# Designing a minibinder against a cyanobacterial protease

The starting design is a 79-residue minibinder aimed at the nickel-type superoxide dismutase maturation protease from Cyanophyceae.

Target sequence: MSQLPDAGWQEYGYWLLRQRRLFQVVGASMQPTLNPGDRVLASCKSPDVLLQPGDLVIAQHPFKPNLRLIKRVSEIFYDGGCYLTSDNVSDPTAQDSRSFGIVGQDLIVGQVTSVFYRVS

Starting design: MSNLEKAFKIIAKDPRKIKSIEYYDDKKKKGSGILVRVKNDDGSEYFIYIRLKSSLAKLYIKLFKDQIKENLKIEKVYQ

Predicted starting complex, target first:
Amino acid sequence: MSQLPDAGWQEYGYWLLRQRRLFQVVGASMQPTLNPGDRVLASCKSPDVLLQPGDLVIAQHPFKPNLRLIKRVSEIFYDGGCYLTSDNVSDPTAQDSRSFGIVGQDLIVGQVTSVFYRVS
Amino acid sequence: MSNLEKAFKIIAKDPRKIKSIEYYDDKKKKGSGILVRVKNDDGSEYFIYIRLKSSLAKLYIKLFKDQIKENLKIEKVYQ
Repeated sequence: MSQLPDAGWQEYGYWLLRQRRLFQVVGASMQPTLNPGDRVLASCKSPDVLLQPGDLVIAQHPFKPNLRLIKRVSEIFYDGGCYLTSDNVSDPTAQDSRSFGIVGQDLIVGQVTSVFYRVS
Repeated sequence: MSNLEKAFKIIAKDPRKIKSIEYYDDKKKKGSGILVRVKNDDGSEYFIYIRLKSSLAKLYIKLFKDQIKENLKIEKVYQ
């Protein structure tokens, strides 16, 4: 699995210039990569952002409009659709593409770029 | 960890601990920069001094204050 780096000086600058958004992780579905309470920075989606398998993303839940998720891209299809997975294989409450299928690129809010704060 | 990193992390984790962010210009001590007053849970206070050129310090003070306002309502992402 791709490791998510801790935020460095460039990420702090991007965050201050509003080129990154700060999000707090709720739940255990992305353990061990991210723990509940961890805070991450994400780049906001642009129309031309190319995702790769292994990227971490913030995605809008396709059937629950008030719910945003943090997930890993397992596969990207030719139309830009993403098959999303959870890093915690033992979490029975995780919602990802196993339950809701392929997520259209229009529902990808942004790509997670770094960990801003880790709960320890 | 640098003083700038310390301030970023407080803004992100617990912005309510930041009591003031002020421009500081004192050639006798640290030159120009940002003075951040932080209040601990026990009521004690301390300062973080961040040395920056005056124009950059003033820009960052505005940016820090804007980010504190937004981070008081941090968005959650779920499993």

Two binder helices rest against a target helix bearing Tyr12, Trp15 and Leu16. The binder's tail, residues 74 to 79, runs along the target's strands, pairing backbones with target Gln24, Val26, Arg68 and Ile70.

All structures and binding outcomes here are computed predictions, not laboratory measurements. Each trial mutates the working design, meaning the best binder so far.

## Trial 1

Is L4P + L63V a predicted downgrade from the starting design?

Result: Yes, a downgrade. Binder Leu4 and Leu63, one on each helix, originally pack against target Trp9 and Leu16 respectively. The variant has no reliable pose. Proline and valine both suit helices less well than leucine, so either could be responsible.

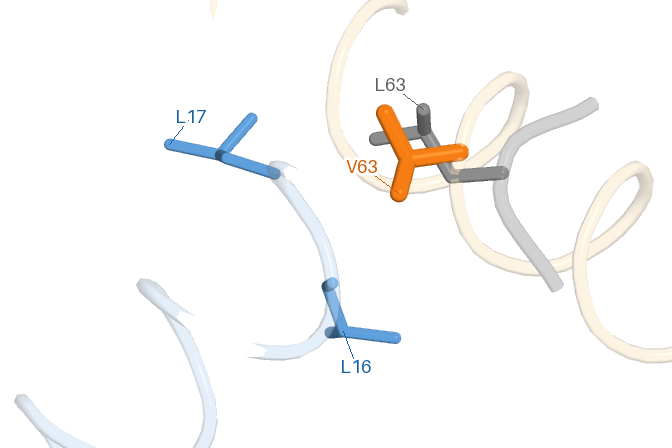
L63V near target Leu16 and Leu17, with the old side chain gray, the new one orange and target residues blue. Each close-up shows one of several predicted models, with close polar atoms joined by dashes; the discussion ignores those that don't recur across predictions.

## Trial 2

Is V77L + Q79N predicted to bind better, worse or the same?

Result: Better, and both mutations are kept. In the tail, Leu77 retains valine's contacts, including target Phe23, Ile58 and Ile70. The shorter Asn79 keeps glutamine's hydrogen bonds to target Ala28 and Thr93 and adds bonds to Ser29, Lys71, Asp91 and Gln95, some through its backbone. This network may outweigh binder Tyr78's lost backbone bond to target Ile70, though neither mutation is tested alone.

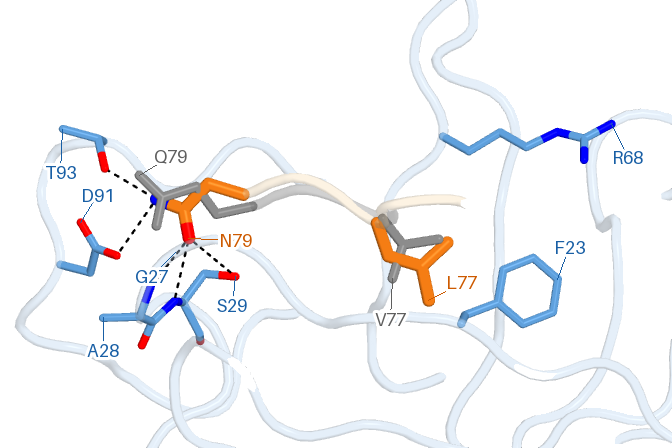
V77L + Q79N with target Phe23, Gly27, Ala28, Ser29, Arg68, Asp91 and Thr93.

## Trial 3

Does the model have A12K binding more tightly than the working design?

Result: No, predicted binding is weaker. Ala12, on the binder's first helix, nestles against target Trp15 and Phe116 while its backbone bonds to Arg39. With lysine, no dependable pose emerges, suggesting too little room for a long side chain.

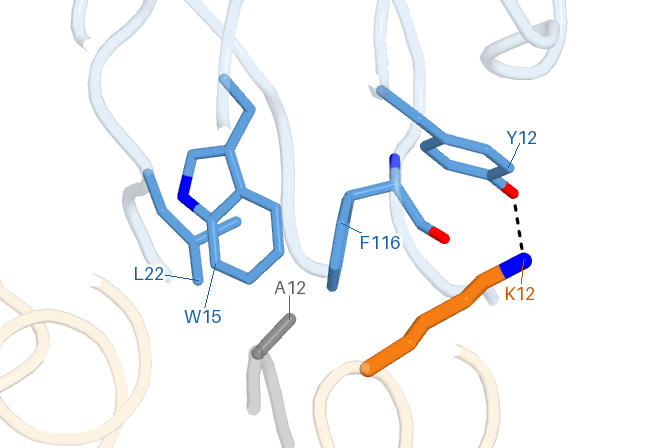
A12K near target Tyr12, Trp15, Leu22 and Phe116.

## Trial 4

Would you expect Q67K to give a stronger or weaker binder?

Result: Much stronger in the prediction, so it is carried forward. On the second helix, Lys67 keeps glutamine's packing against target Trp15 and Leu16 and its bond to Trp15's backbone, but loses the bond to that side chain. Binder Glu70 now bonds to target Trp15 and the Leu22 backbone, while the first helix sheds some packing. This rearrangement may help, but does not clearly explain so large a gain.

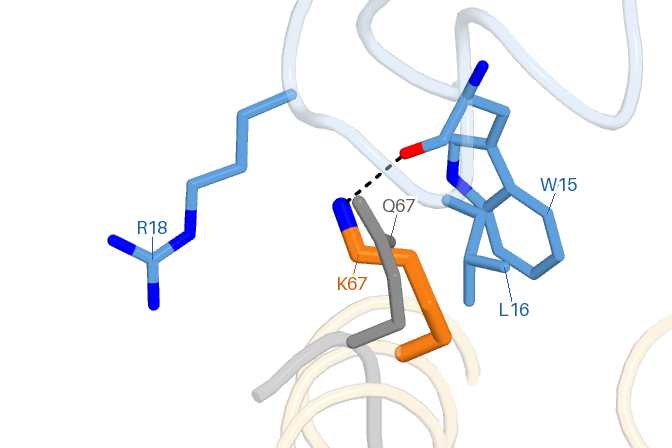
Q67K beside target Trp15, Leu16 and Arg18.

## Trial 5

Should A12L + D66Q count as a predicted downgrade?

Result: Yes, a large one. Leu12 adds contact with target Tyr12, but its bulk may crowd the site. On the second helix, neutral Gln66 only grazes target Arg18, with which aspartate forms a salt bridge. Binder Glu70 also loses its bonds to target Trp15 and Leu22. Either mutation could be at fault.

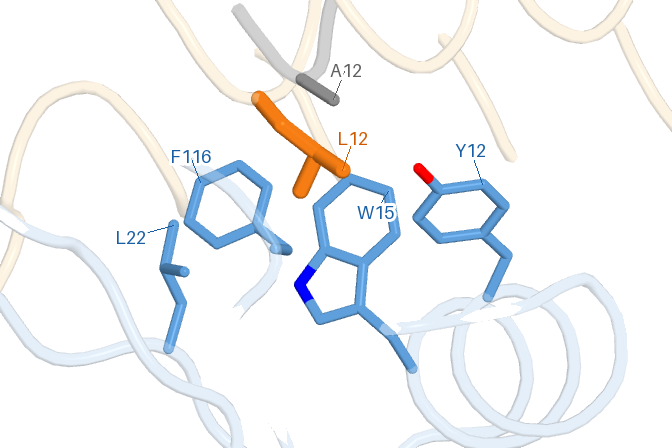
A12L among target Tyr12, Trp15, Leu22 and Phe116.

## Trial 6

Does K67Y make predicted binding better, worse or no different?

Result: Far worse. Binder Lys67 lies along target Trp15 and Leu16, whereas the tyrosine variant cannot be placed with confidence. A rigid ring probably cannot follow the path of a slender, flexible chain.

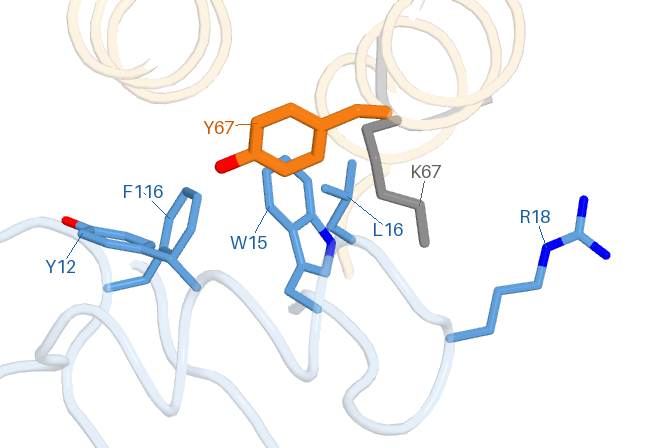
K67Y laid onto the earlier pose, with target Tyr12, Trp15, Leu16, Arg18 and Phe116.

## Trial 7

Is L63F + E70L expected to tighten binding?

Result: No, predicted binding is much weaker. On the second helix, Phe63 touches target Leu16 as leucine does, but binder Phe64 loses that contact. Leu70 cannot make glutamate's hydrogen bonds to target Trp15 and Leu22, and merely brushes Arg18. Lost polar contacts and disturbed packing are both plausible causes.

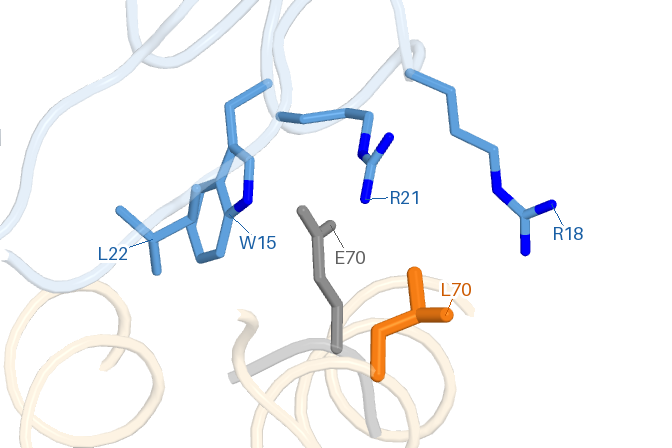
E70L near target Trp15, Arg18, Arg21 and Leu22.

## Trial 8

Would L77F make a stronger or weaker binder in the model?

Result: Much weaker. Binder Leu77 fits against target Phe23, Ile58, Arg68 and Ile70, with its backbone paired to Gln24 and Val26. Phenylalanine yields no trustworthy pose. It is also hydrophobic, so size or shape is the likelier problem.

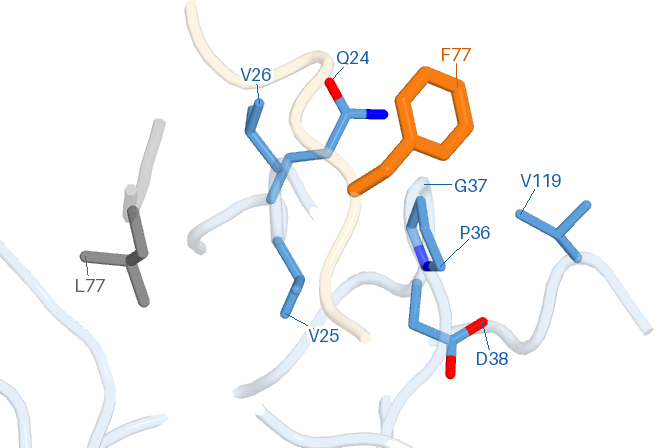
L77F laid onto the earlier pose, with target Gln24, Val25, Val26, Pro36, Gly37, Asp38 and Val119.

## Trial 9

Is F8Y + I74Y a step down in predicted binding?

Result: Yes, a long step down. Phe8, on the binder's first helix, packs against target Tyr12, Trp15 and Leu16. Ile74, in its tail, meets target Leu22, Phe23, Gln24 and Arg39. The variant's placement is uncertain; either a buried hydroxyl at 8 or extra bulk at 74 could be responsible.

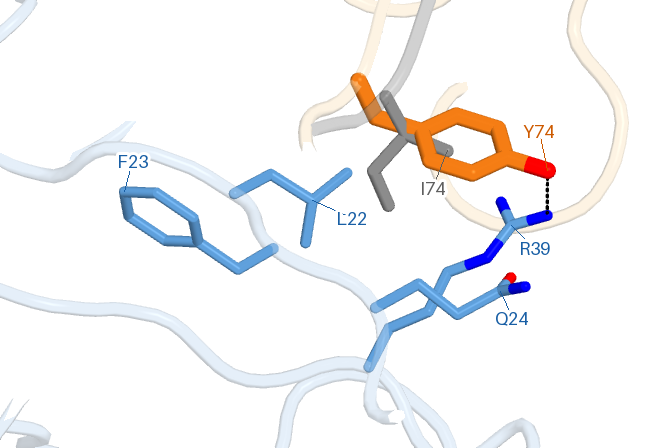
I74Y beside target Leu22, Phe23, Gln24 and Arg39.

## Trial 10

With L63W + N79F, is computed binding better, worse or the same?

Result: Worse. Binder Trp63 reaches target Leu17 as well as Leu16. Phe79 packs against target Leu67, Leu69 and Gln95, but forfeits asparagine's side-chain hydrogen bonds, including those to Asp91 and Thr93. The added hydrophobic contact apparently fails to compensate, although the two mutations' effects cannot be separated.

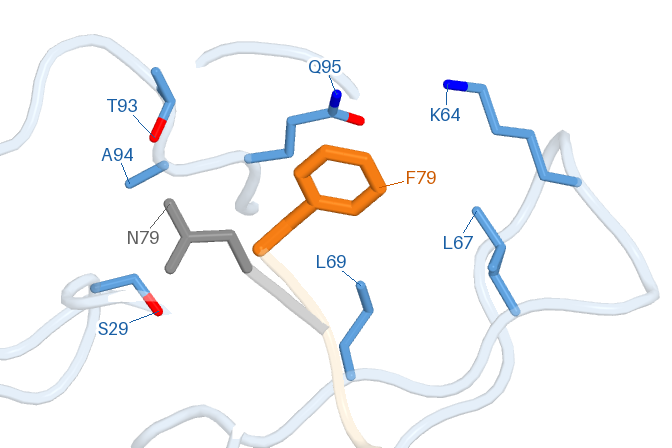
N79F with target Ser29, Lys64, Leu67, Leu69, Thr93, Ala94 and Gln95.

## Trial 11

Is Y78F predicted to bind more tightly?

Result: No, predicted binding is essentially unchanged, and Tyr78 stays. Either ring at this tail position packs against target Val26 and Leu67, with the backbone bonded to Arg68. The hydroxyl appears to contribute little.

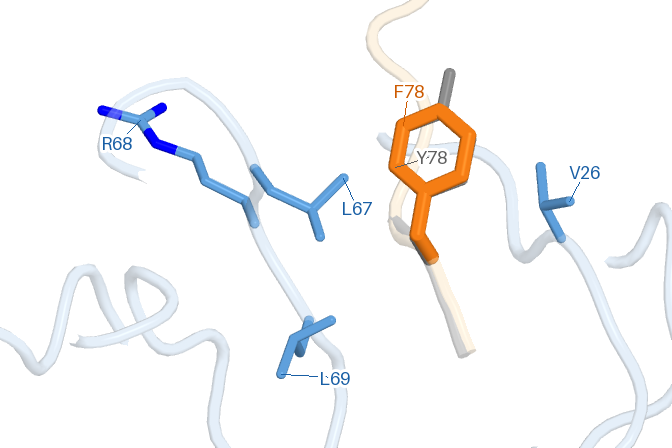
Y78F beside target Val26, Leu67, Arg68 and Leu69.

## Trial 12

Would you expect A12G to strengthen or weaken binding?

Result: It strengthens predicted binding and joins the working design. Gly12 gives up alanine's packing against target Trp15 and Phe116, and bonds through its backbone to Arg39. Binder Leu4 and Glu5 regain contact with target Trp9 and Tyr12 respectively, although binder Glu70 loses its bonds to target Trp15 and Leu22. Removing the methyl group may let the first helix settle more comfortably.

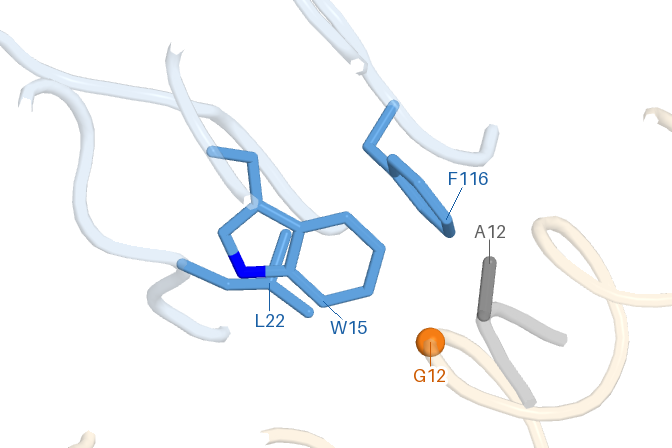
A12G near target Trp15, Leu22 and Phe116.

## Trial 13

Does the model make L4V + N79S a downgrade?

Result: Yes, a downgrade. Binder Val4 still touches target Trp9. Ser79 keeps bonds to target Ala28, Ser29 and Gln95 and adds Val26, but loses Lys71, Asp91 and Thr93. Serine may be too short to span this polar site, though valine could also contribute.

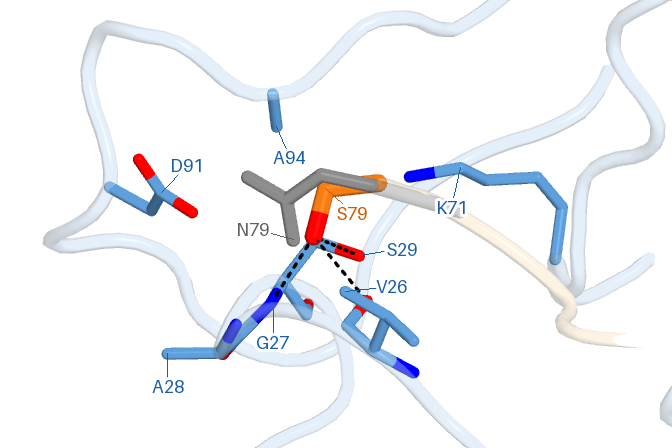
N79S with target Val26, Gly27, Ala28, Ser29, Lys71, Asp91 and Ala94.

## Trial 14

Is F8W better, worse or the same for predicted binding?

Result: Far worse. Binder Trp8 keeps phenylalanine's contacts with target Trp15 and Leu16 but loses Trp9 and Tyr12. Binder Tyr60 and Leu63 also part from target Leu16, suggesting that the larger ring disrupts packing for both helices.

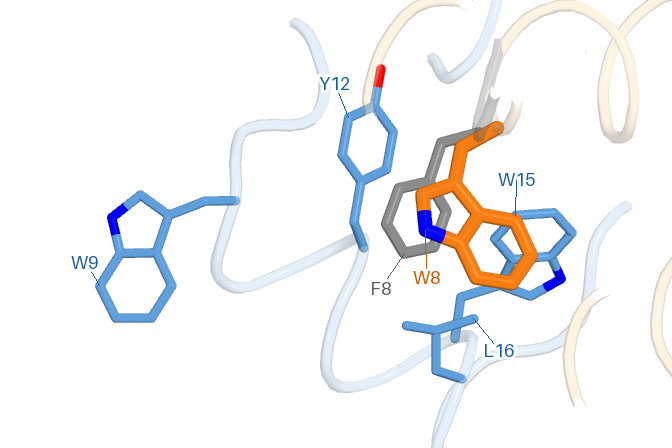
F8W against target Trp9, Tyr12, Trp15 and Leu16.

## Trial 15

Should E75V + L77H bind more tightly, according to the model?

Result: No, predicted binding is far weaker. Binder Glu75 forms salt bridges with target Arg21 and Arg68, while Leu77 supplies hydrophobic packing. Neither replacement holds a stable contact, and neighboring Ile74 loses much of its packing. Removing the charge, adding a polar ring, or both, seems to unseat this stretch of tail.

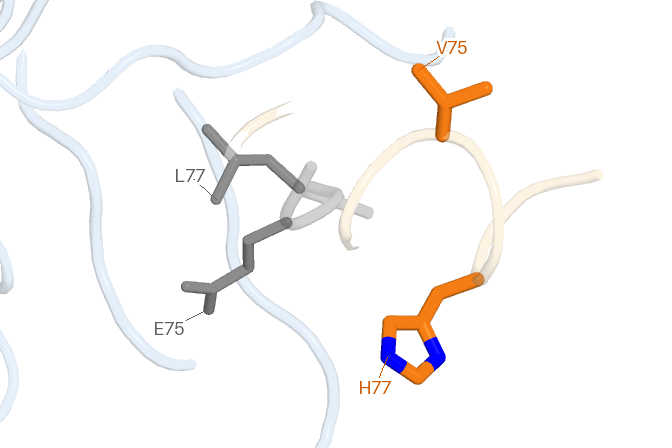
E75V + L77H, with the earlier binder laid onto the new pose.

## Trial 16

Would K67F + L77Y give a stronger or weaker predicted binder?

Result: Much weaker. Binder Phe67 still packs against target Trp15 and Leu16 but lacks lysine's hydrogen bond. Tyr77 keeps its backbone pairing and contact with target Ile70, yet loses Phe23 and Ile58. Binder Asp66's salt bridge to target Arg18 also breaks. Rings fare poorly at both positions in earlier trials, so both may hurt here.

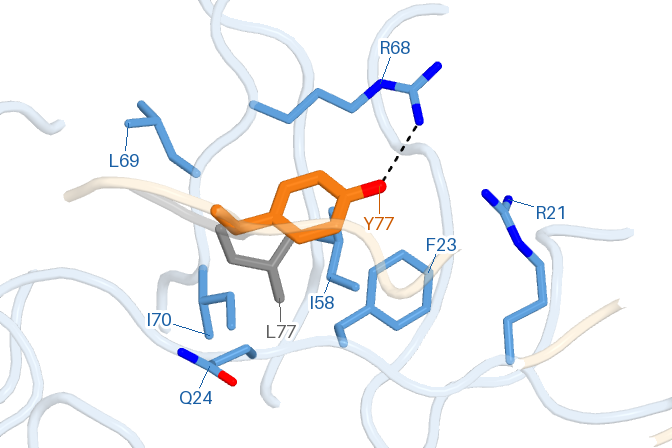
L77Y with target Arg21, Phe23, Gln24, Ile58, Arg68, Leu69 and Ile70.

## Trial 17

Is D66E + N71S a predicted downgrade?

Result: No, an upgrade, and both mutations are kept. On the second helix, the longer Glu66 preserves the salt bridge to target Arg18 and adds packing against it. Ser71 hydrogen-bonds to target Arg39, whereas asparagine only skims Trp15 and Leu22. Binder Glu70 recovers its bonds to those two target residues. Better polar pairing may explain the gain, but neither mutation can claim it alone.

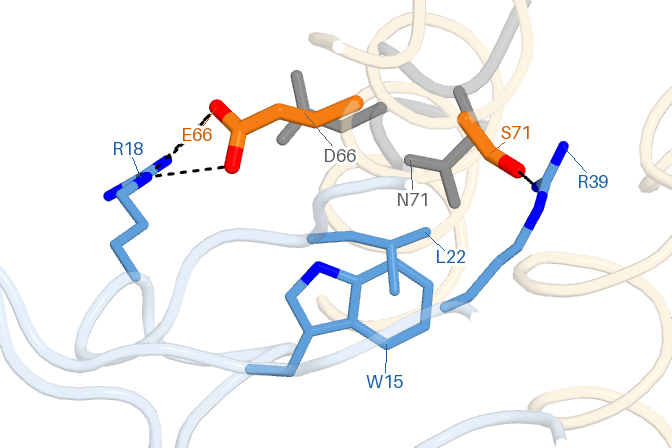
D66E + N71S with target Trp15, Arg18, Leu22 and Arg39.

## The resulting design

The best design overall carries A12G + D66E + Q67K + N71S + V77L + Q79N. It has a confidently modelled interface and is predicted to bind far better than the start.

Final sequence: MSNLEKAFKIIGKDPRKIKSIEYYDDKKKKGSGILVRVKNDDGSEYFIYIRLKSSLAKLYIKLFKEKIKESLKIEKLYN

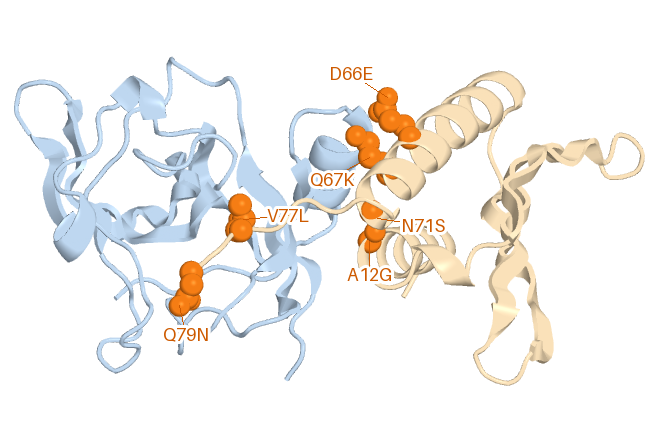
The whole final complex, target pale blue and binder pale orange, with side chains that differ from the start as orange spheres.

## What this target wants

Against the target's helix, the predictions favor binder Phe8, a tiny residue at 12 and a flexible lysine at 67, with Tyr60, Leu63 and Phe64 covering target Leu16. They also favor acidic residues at binder positions 66 and 75 facing target arginines, and hydrogen-bonding side chains such as Glu70 and Ser71, though these preferences come from paired mutations.

In the tail, they favor preserved backbone pairing, aliphatic side chains at 74 and 77, either tyrosine or phenylalanine at 78, and asparagine at 79 for the target's polar site around Ser29, Asp91 and Thr93.

The clearest predicted liability is extra bulk: avoid tryptophan at binder position 8, long side chains at 12, and rings at 67 or 77.